This site on a bacterial XRE family transcriptional regulator posed a problem of mixed chemistry. Lysines and carboxylates lay close together on its helices, flanked by aromatic rings and exposed loop backbone, so a charge placed to attract one side chain could easily repel its neighbor.

Target sequence: MANILGEKIRKLRKEKGLTLDKLADLTGSSKSYIWELENKNPPRPSAEKLAKIAEQLETTIEFLLDEGDELSQEDAADARFYRQYRKMDSATKAKVRQIIKLWDEDT

Starting antibody Fv: VH: QVQLVQSGAEVKKPGASVKVSCKASGYNFTSYYMHWVRQAPGQGLEWMGRIWPRDGETKYAPRLQDRVTMTRDTSTSTVYMELSSLRSEDTAVYYCARLDSDQMDYWGQGTTVTVSS VL: DVVMTQSPLSLPVTLGQPASISCKSSQSFQEDDYLDNLNWFQQRPGQSPRRLIYWASLRASGVPDRFSGSGSGTDFTLKISRVEAEDVGVYYCMQELNGISTFGQGTRLEIK

Co-folded model of the target and the binder:
Amino acid sequence: MANILGEKIRKLRKEKGLTLDKLADLTGSSKSYIWELENKNPPRPSAEKLAKIAEQLETTIEFLLDEGDELSQEDAADARFYRQYRKMDSATKAKVRQIIKLWDEDT
Amino acid sequence: QVQLVQSGAEVKKPGASVKVSCKASGYNFTSYYMHWVRQAPGQGLEWMGRIWPRDGETKYAPRLQDRVTMTRDTSTSTVYMELSSLRSEDTAVYYCARLDSDQMDYWGQGTTVTVSS
Amino acid sequence: DVVMTQSPLSLPVTLGQPASISCKSSQSFQEDDYLDNLNWFQQRPGQSPRRLIYWASLRASGVPDRFSGSGSGTDFTLKISRVEAEDVGVYYCMQELNGISTFGQGTRLEIK
Repeated sequence: MANILGEKIRKLRKEKGLTLDKLADLTGSSKSYIWELENKNPPRPSAEKLAKIAEQLETTIEFLLDEGDELSQEDAADARFYRQYRKMDSATKAKVRQIIKLWDEDT
Repeated sequence: QVQLVQSGAEVKKPGASVKVSCKASGYNFTSYYMHWVRQAPGQGLEWMGRIWPRDGETKYAPRLQDRVTMTRDTSTSTVYMELSSLRSEDTAVYYCARLDSDQMDYWGQGTTVTVSS
Repeated sequence: DVVMTQSPLSLPVTLGQPASISCKSSQSFQEDDYLDNLNWFQQRPGQSPRRLIYWASLRASGVPDRFSGSGSGTDFTLKISRVEAEDVGVYYCMQELNGISTFGQGTRLEIK
């Protein structure tokens, strides 16, 4: 059976121009752990470890764990943006809305 | 056809600084670590540190961290290693190397630095 | 600091005979119960080093299969099943922990 999680991690890592060494450094993981995750079928990593990997690869845990084609990389990035937006205070949200309004006026 | 080409030999006095360059070609410079390793005459290898060329983030060997600085210039695909407050025991051949674990290793030709009064 | 200790420091070997080099670390560097980040390098006379083994037991590209690595935790071994004249040189182990690498002191392999 294909290692869908590992294949996604490898693809995204290479798209970001990262070696295994660099991804391990960024996530506080050992190099051999990242290699095993990409190339073998280890037990799924903890939610904490997946969150660090998803952050560095600019994607979501949901996308990494998706075994089907329901969620594209682009849709995952939109979901991440929305979660960050929801955490913002009212003043910051207002600034973000203003920036979006300016982009729409320029298009 | 990956190549790492280093600057030429240097002769320095104690207390001076030296800056060795390493020009990379044949691969995407900002996607691999660059390491520096030195070897004193008749001695073993000593790892000095590494740099991530994309953002310049470094890690150094604890014994050298107060004297070594690694930088890069992405426009010329060149990494620099500067060692300050030179001592006679810093006489060595200095290598740059690409050593990422899942990749073929590549080494520069070495740069001899001689520190003598 | 992790200290890597190699033995023997000098290894005279008859051509065609096996050779074995030990590398011991002062502390474990395995974080996740996966492969150890232990490398073996060869430096032939007058040349830059080259990697032979990574993750304790995997041969690097282009390395002859007479070279093999084994071990885990703190004890590692490089073996050459049949020494050839081109194998003369110095062999180094290297480990990494938290982005900091350390070489052993080297083992000089000579033909007697």

Binder residues carry HC or LC for the heavy or light chain, and numbering is sequential along each chain. All structures and binding effects were computed rather than measured, and they may be mistaken.

## Candidate 1

HC Y32R replaced a CDR-H1 ring that rested against target Thr19. I'd call it a heavy loser in predicted binding against the starting design, the first incumbent. The complex could no longer be placed reliably. Probably a flexible, charged arginine could not cover the threonine as the flat ring had.

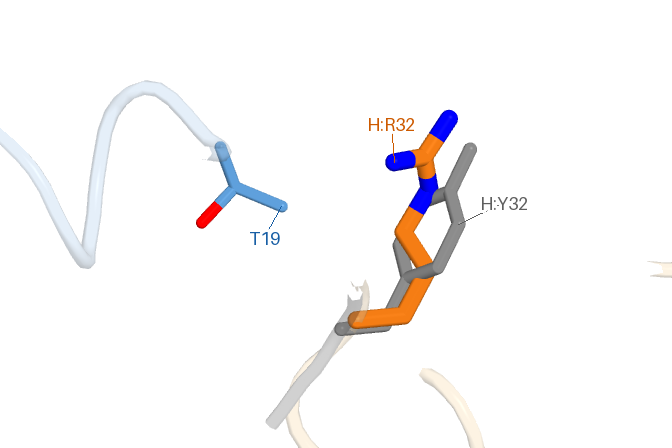
HC Y32R beside target Thr19, with the old side chain gray, the new one orange and the target's residues blue. In every panel, a dashed line is a polar contact in that particular model; the text counts only contacts that most of the models share.

## Candidate 2

LC L35D and E96L came together. In CDR-L1, LC Leu35 touched target Trp35 and made a backbone hydrogen bond to target Ser32; in CDR-L3, LC Glu96 formed a salt bridge with target Lys31. Modeling suggested that the binder lost much of its affinity. No trustworthy arrangement emerged, and either putting a charge against the indole or removing the lysine's partner could have been responsible.

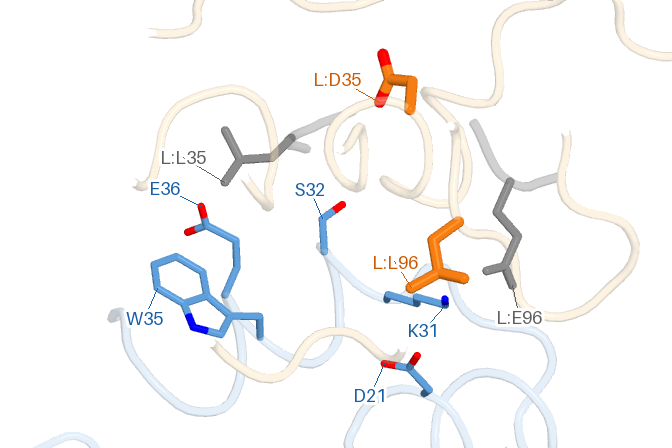
LC L35D and E96L, overlaid on the earlier pose, near target Lys31, Ser32 and Trp35.

## Candidate 3

HC D100E was paired with LC L58N. In CDR-H3, HC Asp100 hydrogen-bonded to target Thr19 and lay against the like-charged target Asp21, while LC Leu58 in CDR-L2 touched target Trp35. The predicted binding outcome, relative to the incumbent, was a gain, and both changes were carried forward.

HC Glu100 kept the same partners, and LC Asn58 made no stable contact. HC Ser101 lost its hydrogen bond to target Lys31, and LC Leu35 came off target Trp35. These contacts did not explain the gain, though the longer acid may have reached the threonine more comfortably.

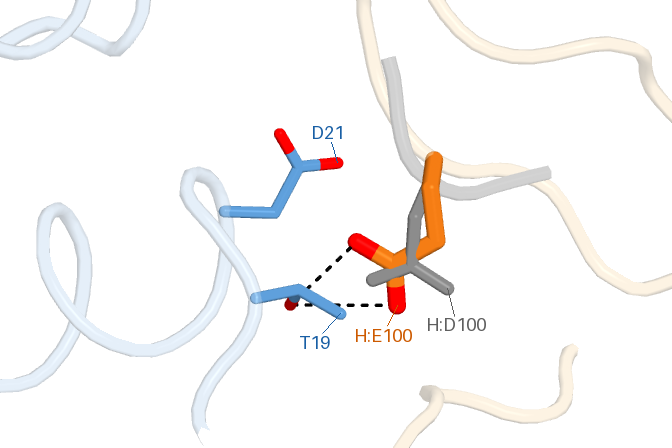
HC D100E beside target Thr19 and Asp21.

## Candidate 4

HC S101R altered a CDR-H3 serine that held target Asp21 through backbone and side-chain hydrogen bonds. In this variant, computed affinity fell far below the incumbent's. The binding geometry became uncertain. Arginine might seem a natural partner for aspartate, but I suspect there was room only for a small donor.

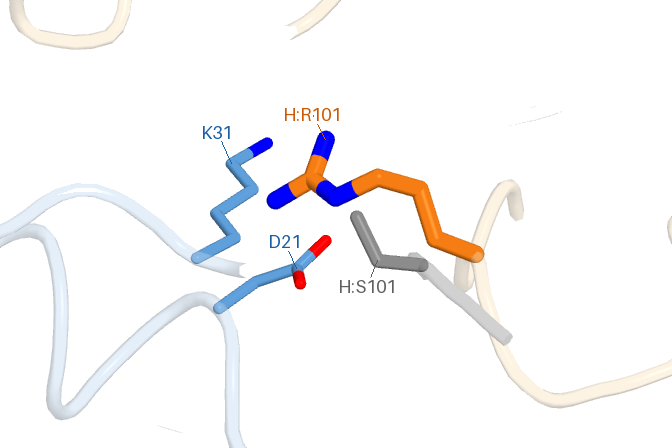
HC S101R, overlaid on the earlier pose, near target Asp21 and Lys31.

## Candidate 5

HC W52E removed a CDR-H2 indole lying on target Leu18 and Lys22, and LC E96D shortened the acid paired with target Lys31. The predicted consequence was greatly weakened binding, with no dependable model of the complex. Glutamate presumably replaced the broad nonpolar face poorly, and aspartate may have fallen short of the lysine.

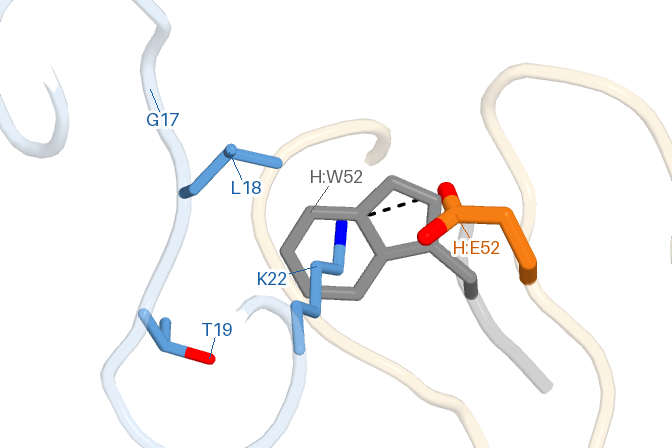
HC W52E near target Leu18 and Lys22.

## Candidate 6

HC R54P changed the CDR-H2 arginine that hydrogen-bonded to the backbone of target Lys16 and Gly17, while LC E96H changed the partner of target Lys31. I'd call the pair a loser for predicted binding, by a wide margin. The new contacts could not be assigned. Proline cannot donate those hydrogen bonds and histidine offers no negative charge, so both were plausible causes.

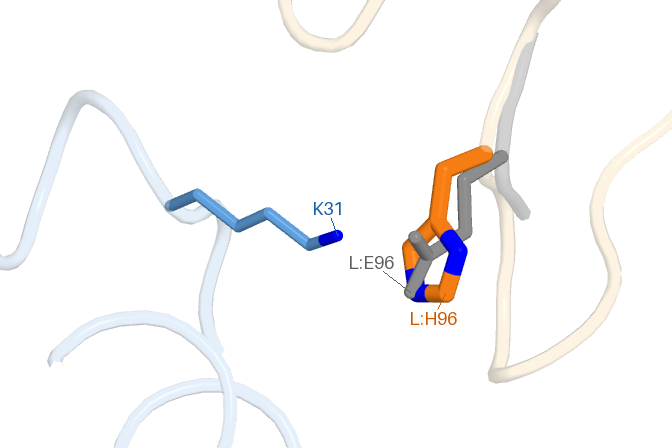
LC E96H, overlaid on the earlier pose, beside target Lys31.

## Candidate 7

HC Y33R came with HC E100K. The CDR-H1 tyrosine lay across target Asp21 and Lys22 and hydrogen-bonded to target Asp25; the glutamate bonded to target Thr19. Modeling indicated a large loss of affinity and left the orientation unresolved. Adding cations near the target's aspartates apparently could not make up for the specific contacts given up.

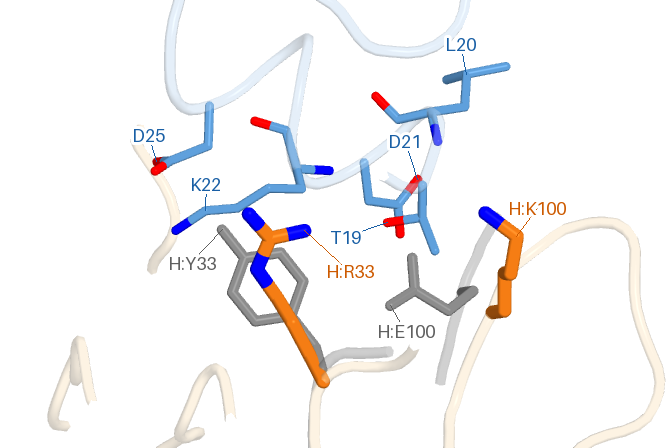
HC Y33R and E100K, overlaid on the earlier pose, near target Thr19, Asp21, Lys22 and Asp25.

## Candidate 8

LC D33N in CDR-L1 and LC A60D in CDR-L2 changed residues with no persistent target contact. Against the incumbent, the computed binding outcome was a gain, and both were kept. Neither new residue engaged the target, but LC Asp32 acquired a salt bridge to target Lys49. Neutralizing its neighbor may have helped position it, although the two changes were never separated.

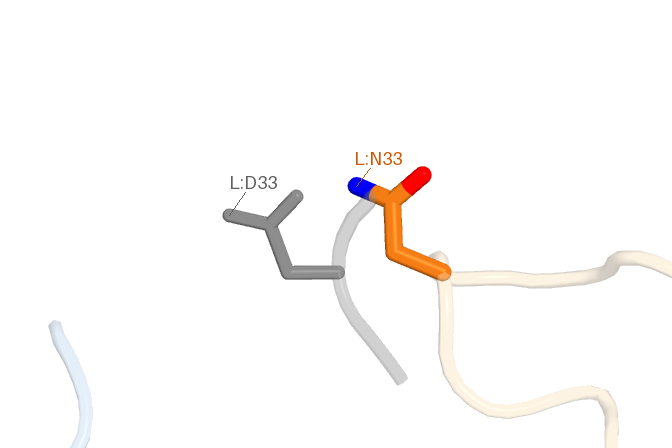
LC D33N, with no target residue near enough to draw.

## Candidate 9

HC E100D restored the shorter acid at target Thr19, and LC Y34G removed a CDR-L1 ring that leaned on target Tyr33 and Glu36. This variant's predicted affinity dropped steeply from the incumbent's, and no convincing complex formed. The starting design had accommodated that aspartate, so lost aromatic packing and a looser loop probably contributed.

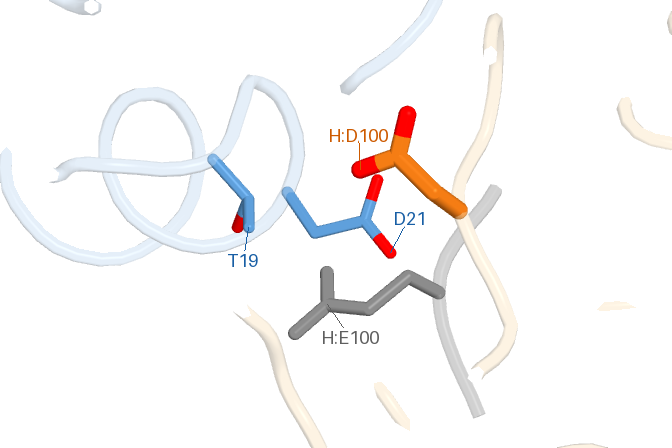
HC E100D beside target Thr19 and Asp21.

## Candidate 10

LC G99E added a side chain at a CDR-L3 position that had no regular contact with the target. The modeled consequence was stronger binding, making this the incumbent.

LC Glu99 settled against target Asp25 despite their like charges, and LC Glu96 was now near that aspartate too. HC Arg50 lost its salt bridge to it, but two repulsive pairings also disappeared: HC Arg50 with target Lys31, and HC Glu57 with target Asp25. New packing and that relief may have outweighed the costs, though the contacts gave no clean explanation.

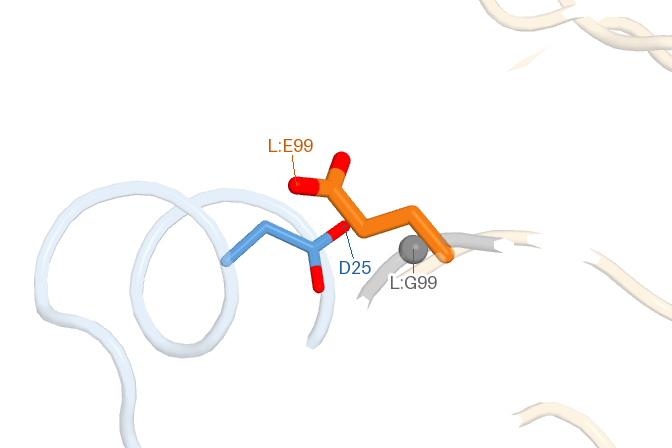
LC G99E beside target Asp25.

## Candidate 11

LC Y34G and E99I replaced the ring on target Tyr33 and Glu36 and the new acid on target Asp25. I'd call this combination a loser for predicted binding. LC Gly34 made no lasting contact, and LC Ile99 only grazed the aspartate. HC Arg50 regained its bridge there, HC Glu57 replaced LC Glu96 as the nearby like charge, and LC Glu31 met target Ser30. Reduced packing at either changed position was a likely cost.

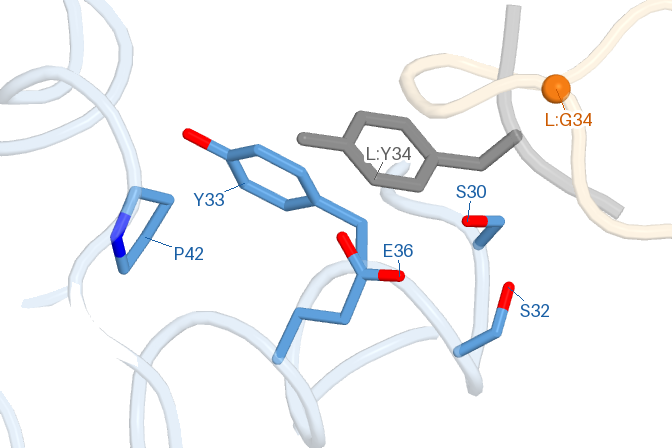
LC Y34G near target Tyr33 and Glu36.

## Candidate 12

HC E57D and E100D shortened two acids, the first bridging from CDR-H2 to target Lys22 and the second bonding to target Thr19. Compared with the incumbent, the predicted outcome was a large loss of binding. No reliable structure resulted. Since charge was conserved, reach or geometry probably mattered at one or both positions.

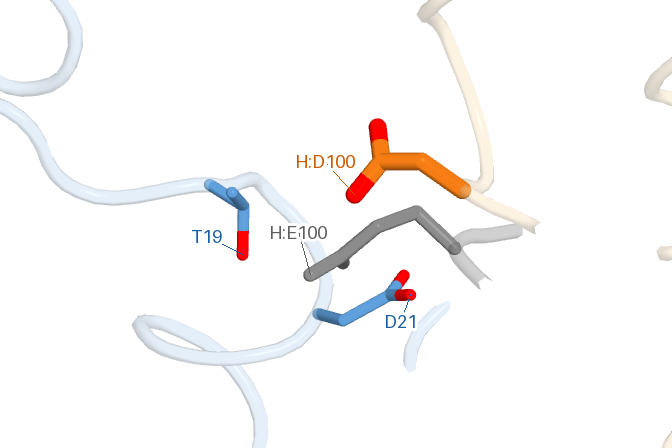
HC E100D near target Thr19 and Asp21.

## Candidate 13

HC Y33R returned alone, replacing the tyrosine that contacted target Asp21, Lys22 and Asp25. The variant's computed affinity decreased sharply relative to the incumbent, and its placement was uncertain. This change was therefore damaging by itself, perhaps because it traded ring packing for a positive charge beside the lysine.

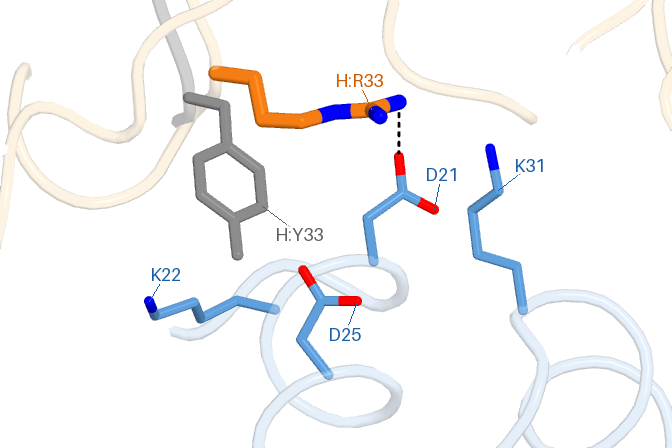
HC Y33R among target Asp21, Lys22, Asp25 and Lys31.

## Candidate 14

HC Y32D and R54Y replaced the ring on target Thr19 and the arginine gripping the backbone of target Lys16 and Gly17. Modeling suggested that the binder lost a great deal of affinity, with no clear binding mode. Aspartate, like arginine earlier, probably could not stand in for the ring, and tyrosine lacks a guanidinium's multiple donors.

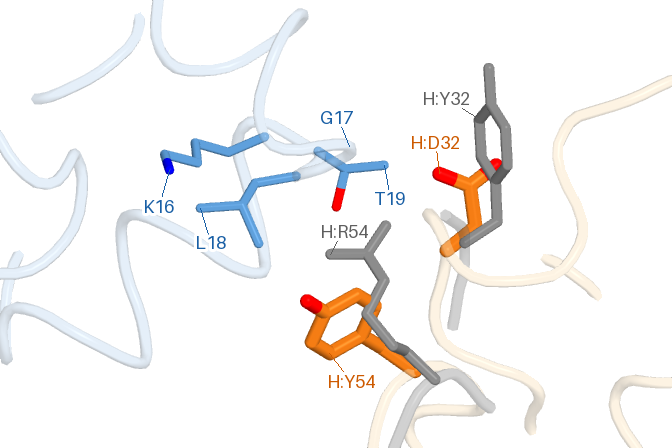
HC Y32D and R54Y, overlaid on the earlier pose, along target Lys16 to Thr19.

## Candidate 15

HC W52F and R54N put smaller residues where the indole covered target Leu18 and Lys22 and the arginine reached target Lys16 and Gly17. The predicted consequence was much weaker binding.

HC Phe52 retained both partners, but HC Asn54 made no stable contact. HC Ser31 left target Gly17, while HC Glu100 gained a hydrogen bond to the backbone of target Asp21. Release of the target loop seemed a likely cause, though the smaller ring may have shared the blame.

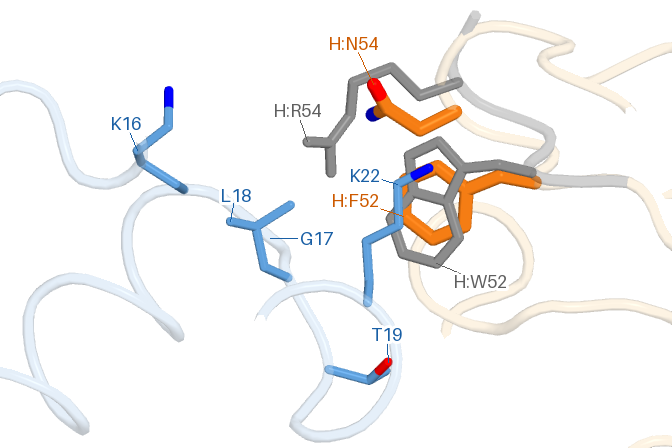
HC W52F and R54N near target Lys16, Gly17, Leu18 and Lys22.

## Candidate 16

HC W52Y changed the same indole on target Leu18 and Lys22, and LC E31A trimmed a CDR-L1 acid that brushed target Gly28, Ser29 and Ser30. I'd call the pair a loser for modeled binding.

HC Tyr52 held only the lysine, and LC Ala31 rested on target Ser30. Again HC Ser31 left target Gly17 and HC Glu100 gained the backbone bond. Tyrosine may have been too small to span the patch, but its effect was not isolated.

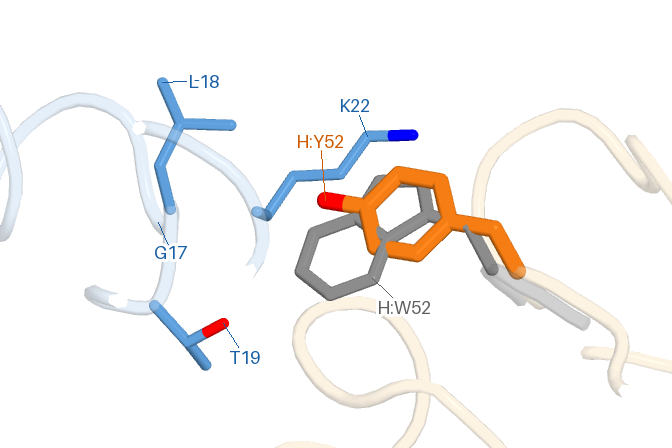
HC W52Y near target Leu18 and Lys22.

## The final design

Candidate 10 was the best overall, with far better predicted binding than the start. It carried HC D100E and LC D33N, L58N, A60D and G99E.

Final sequence: VH: QVQLVQSGAEVKKPGASVKVSCKASGYNFTSYYMHWVRQAPGQGLEWMGRIWPRDGETKYAPRLQDRVTMTRDTSTSTVYMELSSLRSEDTAVYYCARLESDQMDYWGQGTTVTVSS VL: DVVMTQSPLSLPVTLGQPASISCKSSQSFQEDNYLDNLNWFQQRPGQSPRRLIYWASNRDSGVPDRFSGSGSGTDFTLKISRVEAEDVGVYYCMQELNEISTFGQGTRLEIK

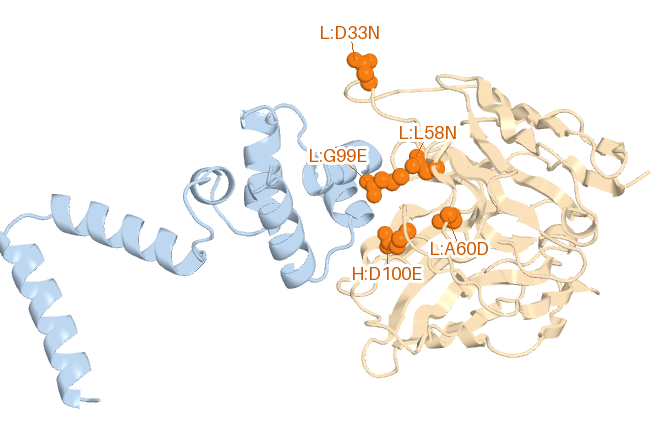
The whole final complex, with the target pale blue, the binder pale orange and the side chains that differ from the start as orange spheres.

The predictions favored an aromatic framework: HC Tyr32 on target Thr19, HC Tyr33 across target Asp21, Lys22 and Asp25, and HC Trp52 over target Leu18 and Lys22. LC Tyr34 covered target Tyr33 and Glu36, and LC Trp55, never varied, lay against target Leu20, Lys31, Ser32 and Trp35.

Around those rings they favored polar groups of suitable length: a long donor at HC Arg54 for the target's loop backbone, a small one at HC Ser101 for target Asp21, and glutamates at HC 57, HC 100 and LC 96 for target Lys22, Thr19 and Lys31, respectively. Much of that evidence came from paired changes, whereas the preference for glutamate over glycine at LC 99 was isolated.

The predictions argued against shrinking the rings, shortening those glutamates, or placing arginine at HC 32, 33 or 101. On this closely interleaved surface, shape and reach appeared to be better guides than charge matching alone.